The starting design is an 87-residue minibinder modelled against CysO, a bacterial sulfur carrier protein.

Target: MAVTVKIPSQLRTAAGGQTALAVSAGTVGEVLDALFAEHGELRARLSDDSGGLRRFVNVYVDGEDIRFGDGLQTPVPEGAEVQILPAVAGG

Starting binder: MLRLEGPDSAAVVPTPDGYEVSVHVLSYRGRIMVKARPVDGDRMAEASVRLLPDASRRVVVRLDGREFRVRLRHDAAEEVVDAVVDQ

A model of the two together, with the target as the first chain:
Amino acid sequence: MAVTVKIPSQLRTAAGGQTALAVSAGTVGEVLDALFAEHGELRARLSDDSGGLRRFVNVYVDGEDIRFGDGLQTPVPEGAEVQILPAVAGG
Amino acid sequence: MLRLEGPDSAAVVPTPDGYEVSVHVLSYRGRIMVKARPVDGDRMAEASVRLLPDASRRVVVRLDGREFRVRLRHDAAEEVVDAVVDQ
Repeated sequence: MAVTVKIPSQLRTAAGGQTALAVSAGTVGEVLDALFAEHGELRARLSDDSGGLRRFVNVYVDGEDIRFGDGLQTPVPEGAEVQILPAVAGG
Repeated sequence: MLRLEGPDSAAVVPTPDGYEVSVHVLSYRGRIMVKARPVDGDRMAEASVRLLPDASRRVVVRLDGREFRVRLRHDAAEEVVDAVVDQ
């Protein structure tokens, strides 16, 4: 009953150097809470002071941005892949 | 130009007319997402493509009757995606 959370390079240190982490299936909010419980530095990097995701942080479930679905209530089924992508300013 | 290093990366650049264009490279099935949204709003449009090694693609995102054109180039040797946002 596992969901794979893929960790981008800019978050690797906060994730203990891991490229992917397994957590139990649930809603995106539940997946993130489980992840933050094990890796508290990720909460600081990904959440704002209100407890929501920072504006430039995108979360995908099997390649679909949760903002086009139910946000943090989006279900993450067993075997799904979650990507967390903080965007950096370019130009 | 945006330079996205490695899979699962994203970058964003503002446009002169008050939008943000972002490019998101996912490890999921080689998918690249291009998004546009107003800098001060939550409306968002996206388009996606799959970009094979060393390939180039053009992606168009439409929002508010505007077209945002992005040219993508995959450099497999350096493991980067370069993106150029045309106005």

The binder lays its sheet against CysO. Its second strand pairs with the target's C-terminal tail through backbone hydrogen bonds, from A10 to target V88 and from V12 to target V88 and G90. Binder H24, L26 and K35 gather around target Y60, with K35 also forming a salt bridge to target D65. Farther along, the binder's 38–42 stretch holds target R55, and its M44 and E46 rest against target F68.

All structures and outcomes here are computed, with no experiment behind them.

## Mutant 1

With A11Y/Y28K/E46W, predicted binding is weaker. The mutant has no reliable pose, so only the old contacts offer clues. Binder Y28 lies against target D62 and G63, and lysine, though it complements the aspartate's charge, may miss the ring's flat surface.

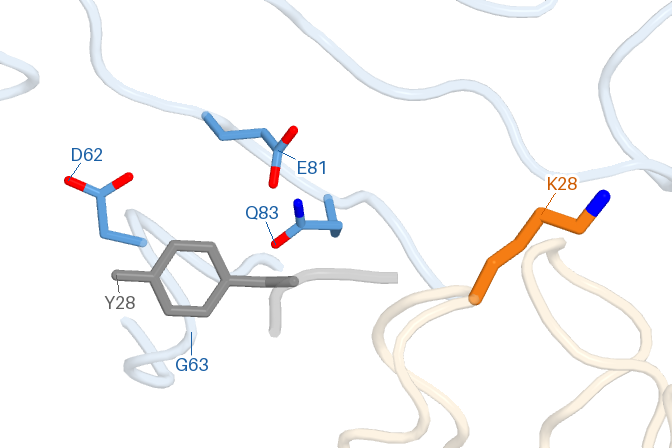
Y28K laid onto the earlier pose near target D62, G63, E81 and Q83, with the old side chain gray, the new orange and target residues blue. Throughout, dashed lines are the polar contacts of just the one model drawn; some don't hold up in repeat predictions, and the text doesn't count them.

## Mutant 2

S27Y/R31E/E46Q is expected to hurt. In the starting design, S27 hydrogen-bonds to target K6 and R31 to the backbone of target G63. The new pose is uncertain, but glutamate at 31 would bring negative charge toward a loop already carrying target D62, E64 and D65.

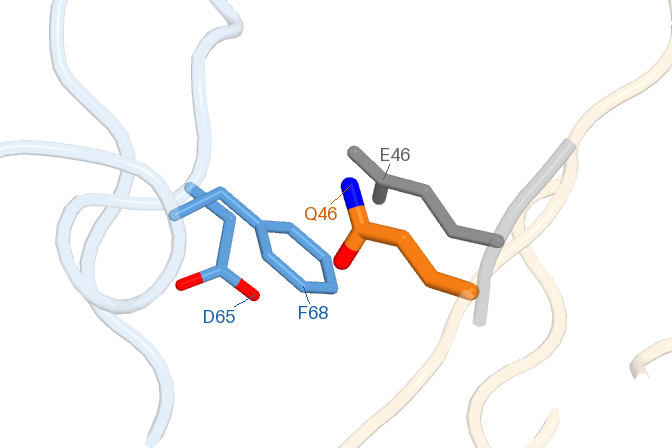
E46Q beside target D65 and F68.

## Mutant 3

For A10H/A11F/S27N, computed binding goes down sharply, and no dependable pose emerges. Binder A10 fits against target L85 and A87 while its backbone pairs with the tail. Histidine may be too bulky there, though the other edits could contribute.

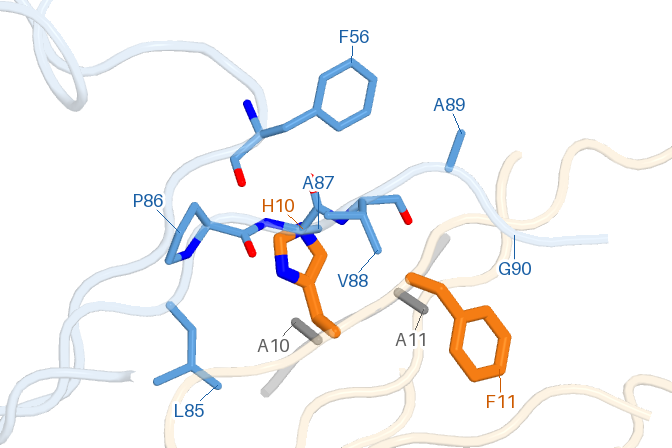
A10H/A11F laid onto the earlier pose, near target L85, A87 and V88.

## Mutant 4

Y28N/K35R/R37F lowers predicted affinity. Replacing binder R37 removes a positive charge near target R55 and R67, which looks attractive. However, the mutant also disturbs the lysine that bridges to target D65 and drops the ring at binder 28. Without a trustworthy pose, these effects cannot be separated.

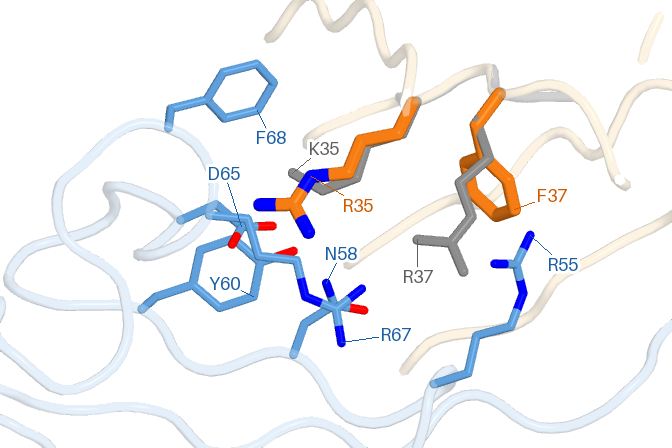
K35R/R37F laid onto the earlier pose, near target R55, Y60, D65 and R67.

## Mutant 5

Predicted affinity is higher with V12F/S27N/Y28L, which becomes the current lead. Binder F12 keeps valine's backbone bonds and trades contact with target F56 for a spread across target A87, V88 and A89. Binder M33 also gains contact with target Y60. Since N27 and L28 make no lasting contacts, the ring's coverage of the tail is a plausible, unproven source of the gain.

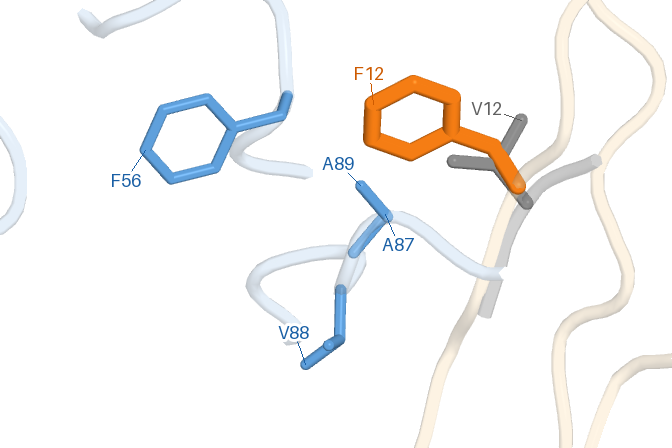
V12F beside target F56, A87, V88 and A89.

## Mutant 6

A10L/V39I/G41F makes predicted binding much weaker, leaving the pose unresolved. In the lead, the backbones of binder V39 and G41 hydrogen-bond to target R55, and replacing glycine could distort that loop. Leucine may also crowd the strand pairing at binder 10, as suspected for histidine.

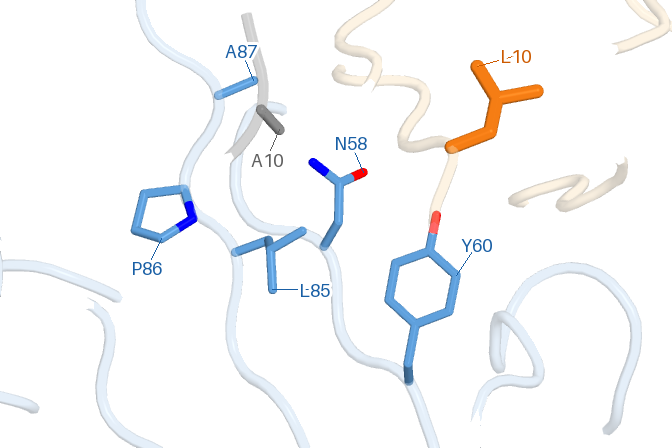
A10L laid onto the earlier pose, near target Y60, L85 and A87.

## Mutant 7

The predicted effect of S9G/F12R/R37Y is strongly negative. No convincing pose is found. Arginine at binder 12 would put a charge where the ring covers the nonpolar tail, and glycine at binder 9 could loosen the strand that pairs with it.

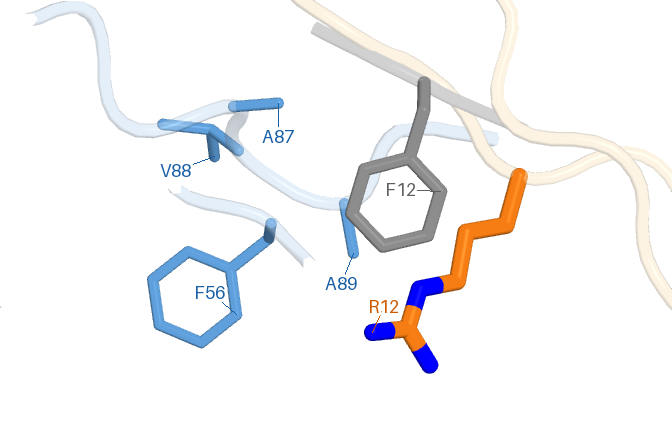
F12R laid onto the earlier pose, near target A87, V88 and A89.

## Mutant 8

With S9M/A11F/G41W, computed binding goes down. The binder shifts, and its M9 and F11, replacing residues that only grazed the target, reach target Q10 and V88. Meanwhile W41 loses glycine's bond to target R55, F12 lets go of target V88 and A89, and L2 leaves target G90. The new contacts apparently fail to repay those lost.

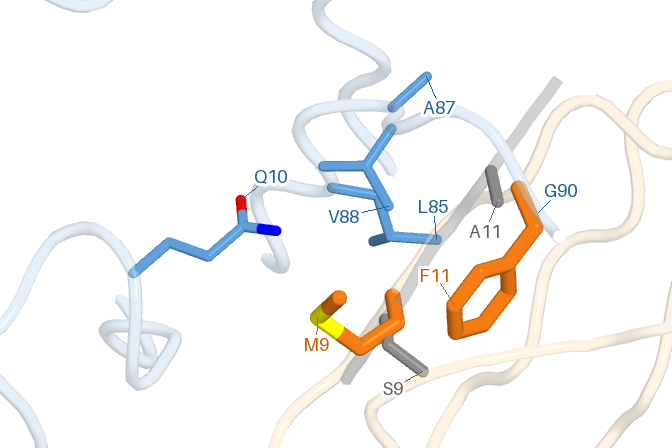
S9M/A11F near target Q10, L85, V88 and G90.

## Mutant 9

F12Y/E20L/K35A is expected to hurt considerably, and its placement is uncertain. Binder E20 has little contact to lose in the lead. K35, however, bonds to target Y60 and D65, which alanine cannot do. Tyrosine also adds a polar hydroxyl beside the tail.

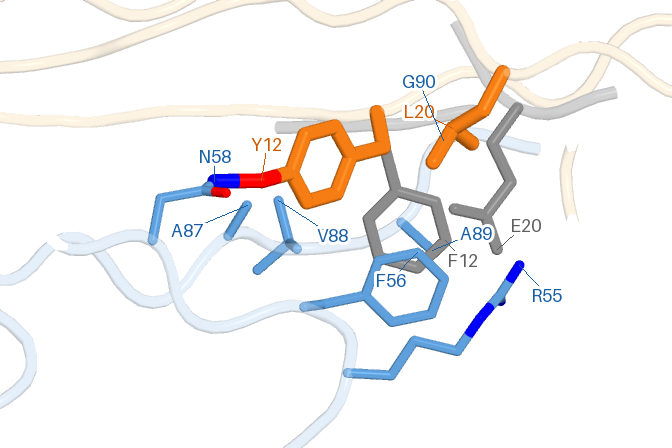
F12Y/E20L near target R55, F56, A87 and V88.

## Mutant 10

Predicted binding is stronger with A11L/L28Y/E46R, now the current lead. Binder L11 lies against target V88 and G90, where alanine made only marginal contact. The restored Y28 again covers target D62 and G63, while R46 keeps the contact with target F68.

Elsewhere, binder N27 gains a backbone bond to target K6, R31 a salt bridge to target E64, and K35 a hydrogen bond to target N58. Fuller coverage of the tail and acidic loop may explain the gain.

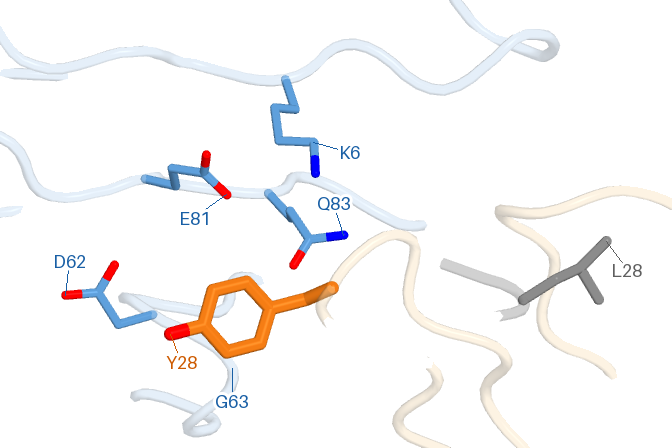
L28Y, with the old binder laid onto the new pose, near target K6, D62, G63, E81 and Q83.

## Mutant 11

D8T/Y28T/K35H brings a large drop in predicted affinity and no credible pose. Threonine offers less surface than the tyrosine at binder 28. Histidine, shorter than lysine and mostly neutral, probably cannot link target N58, Y60 and D65 as binder K35 does.

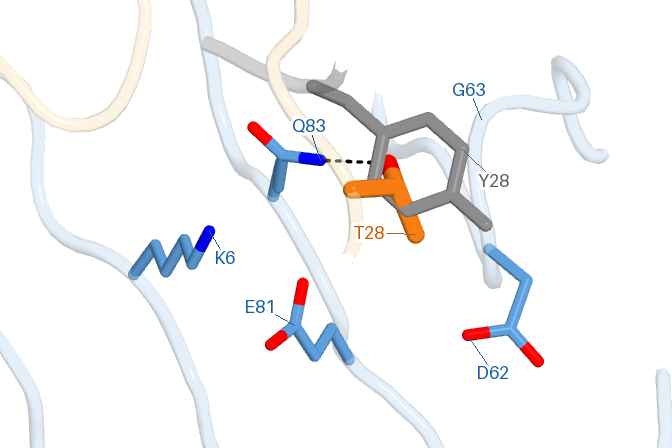
Y28T near target D62, G63, E81 and Q83.

## Mutant 12

For H24E/L26M/R37Y, predicted binding is far weaker. In the lead, H24 hydrogen-bonds to target Y60 and L26 nestles against target Y60 and G63. The mutant cannot be placed reliably, but changing both may unsettle this central cluster.

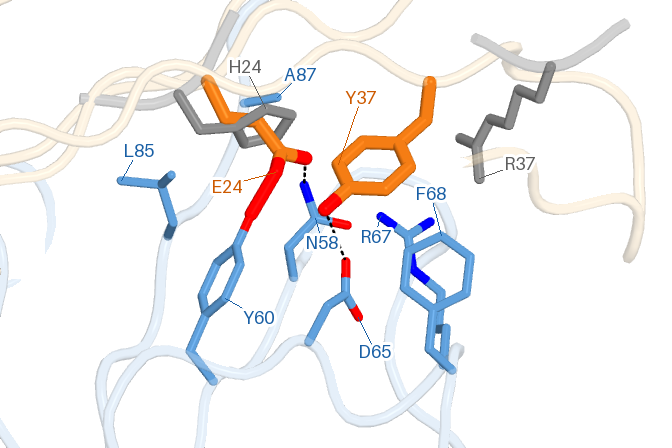
H24E/R37Y near target N58, Y60, D65 and R67.

## Mutant 13

Computed binding falls steeply with N27D/K35R/R37Y, again without a settled pose. Arginine preserves the charge at binder 35, but its broader tip may not reproduce lysine's bonds. Tyrosine at binder 37 could also forfeit arginine's hydrogen bond to the backbone of target R55.

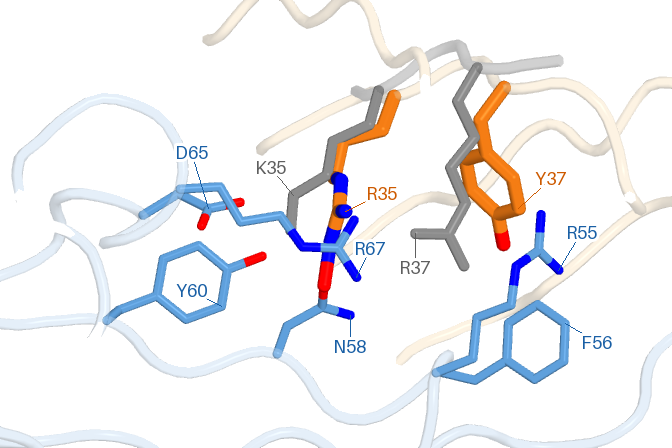
K35R/R37Y near target R55, N58, Y60 and D65.

## Mutant 14

F12Y/L26V/R46Q has a strongly negative predicted effect. The edits look modest, yet the pose becomes doubtful. Valine at binder 26 may fall short of target Y60 and G63, while the other edits alter side chains touching the tail and target F68.

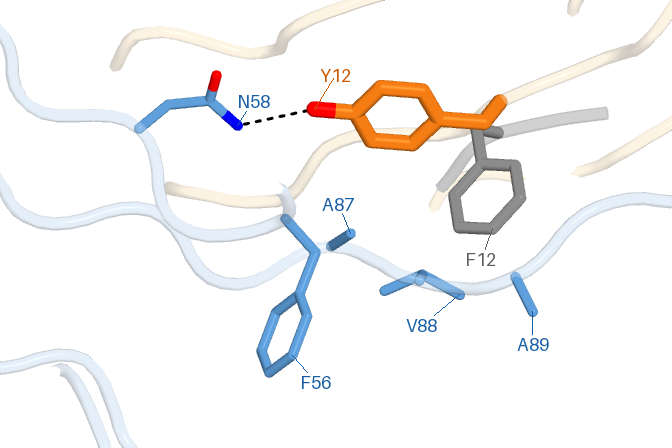
F12Y near target F56, A87, V88 and A89.

## Mutant 15

Predicted affinity is much lower with F12Y/R37Q/A45G. Binder Y12 keeps the tail contacts and adds target F56, while G45, like alanine, only brushes target F68. Binder Q37 loses the bond to target R55's backbone, and contacts fade between binder N27, Y28 and M33 and target K6, G63 and Y60, respectively. These scattered changes do not clearly account for so large a drop.

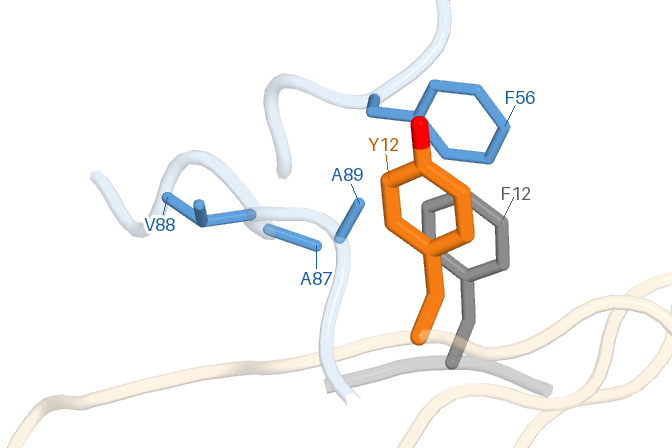
F12Y beside target F56, A87, V88 and A89.

## Mutant 16

G6L/R31K/A45W is expected to help and becomes the current lead. Binder K31 keeps the salt bridge to target E64 and also meets target G63, bonding to its backbone. W45 rests against target F68, which alanine scarcely reached. Position 6 of the binder has no persistent contact before or after. Binder R37 and P38 lose their hold on target R55, suggesting that the new contacts outweigh that grip.

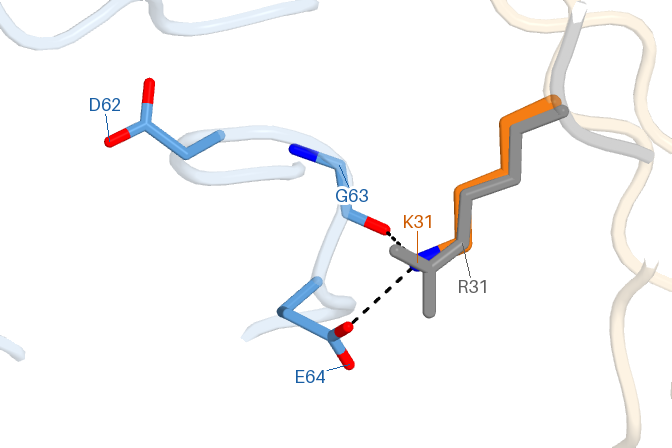
R31K beside target D62, G63 and E64.

## What the predictions favor

Mutant 16 is the best design overall, with a confidently modelled interface and far stronger predicted binding than the start. It carries G6L/A11L/V12F/S27N/R31K/A45W/E46R, with Y28 restored.

Final binder: MLRLELPDSALFVPTPDGYEVSVHVLNYRGKIMVKARPVDGDRMWRASVRLLPDASRRVVVRLDGREFRVRLRHDAAEEVVDAVVDQ

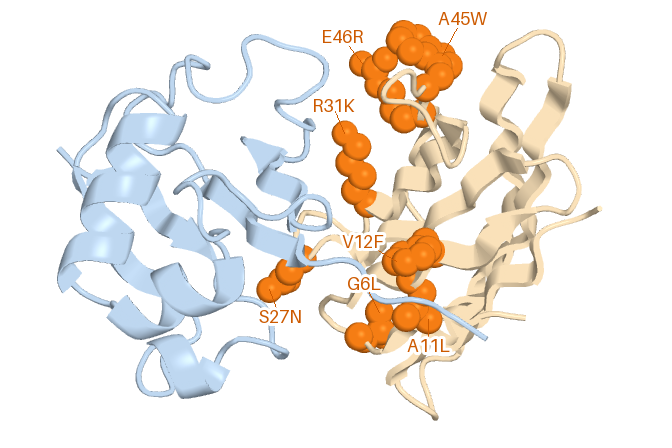
The final complex, with the target pale blue, the binder pale orange and side chains that differ from the start as orange spheres.

Because edits always came in groups, each positional preference is an inference. Along the target's tail, the predictions favor backbone pairing with a binder strand bearing a small residue at 10, leucine at 11 and phenylalanine at 12. Around target Y60, they favor binder H24 as a hydrogen-bond partner, L26 and M33 as nonpolar neighbors, and K35 to link it with target N58 and D65.

The target's acidic loop suits tyrosine at binder 28, over target D62 and G63, and a positive side chain at binder 31, by target E64. Target F68 accommodates large side chains: binder M44, W45 and R46.

The predictions disfavor mutants with bulk at binder 10 or 41, tyrosine or arginine at 12, an acid at 24 or 31, or any tested replacement of L26 or K35. Even binder R37, close to the like charges of target R55 and R67, is never replaced in a mutant with better predicted binding, so an apparent clash of charges is not reason enough to remove it.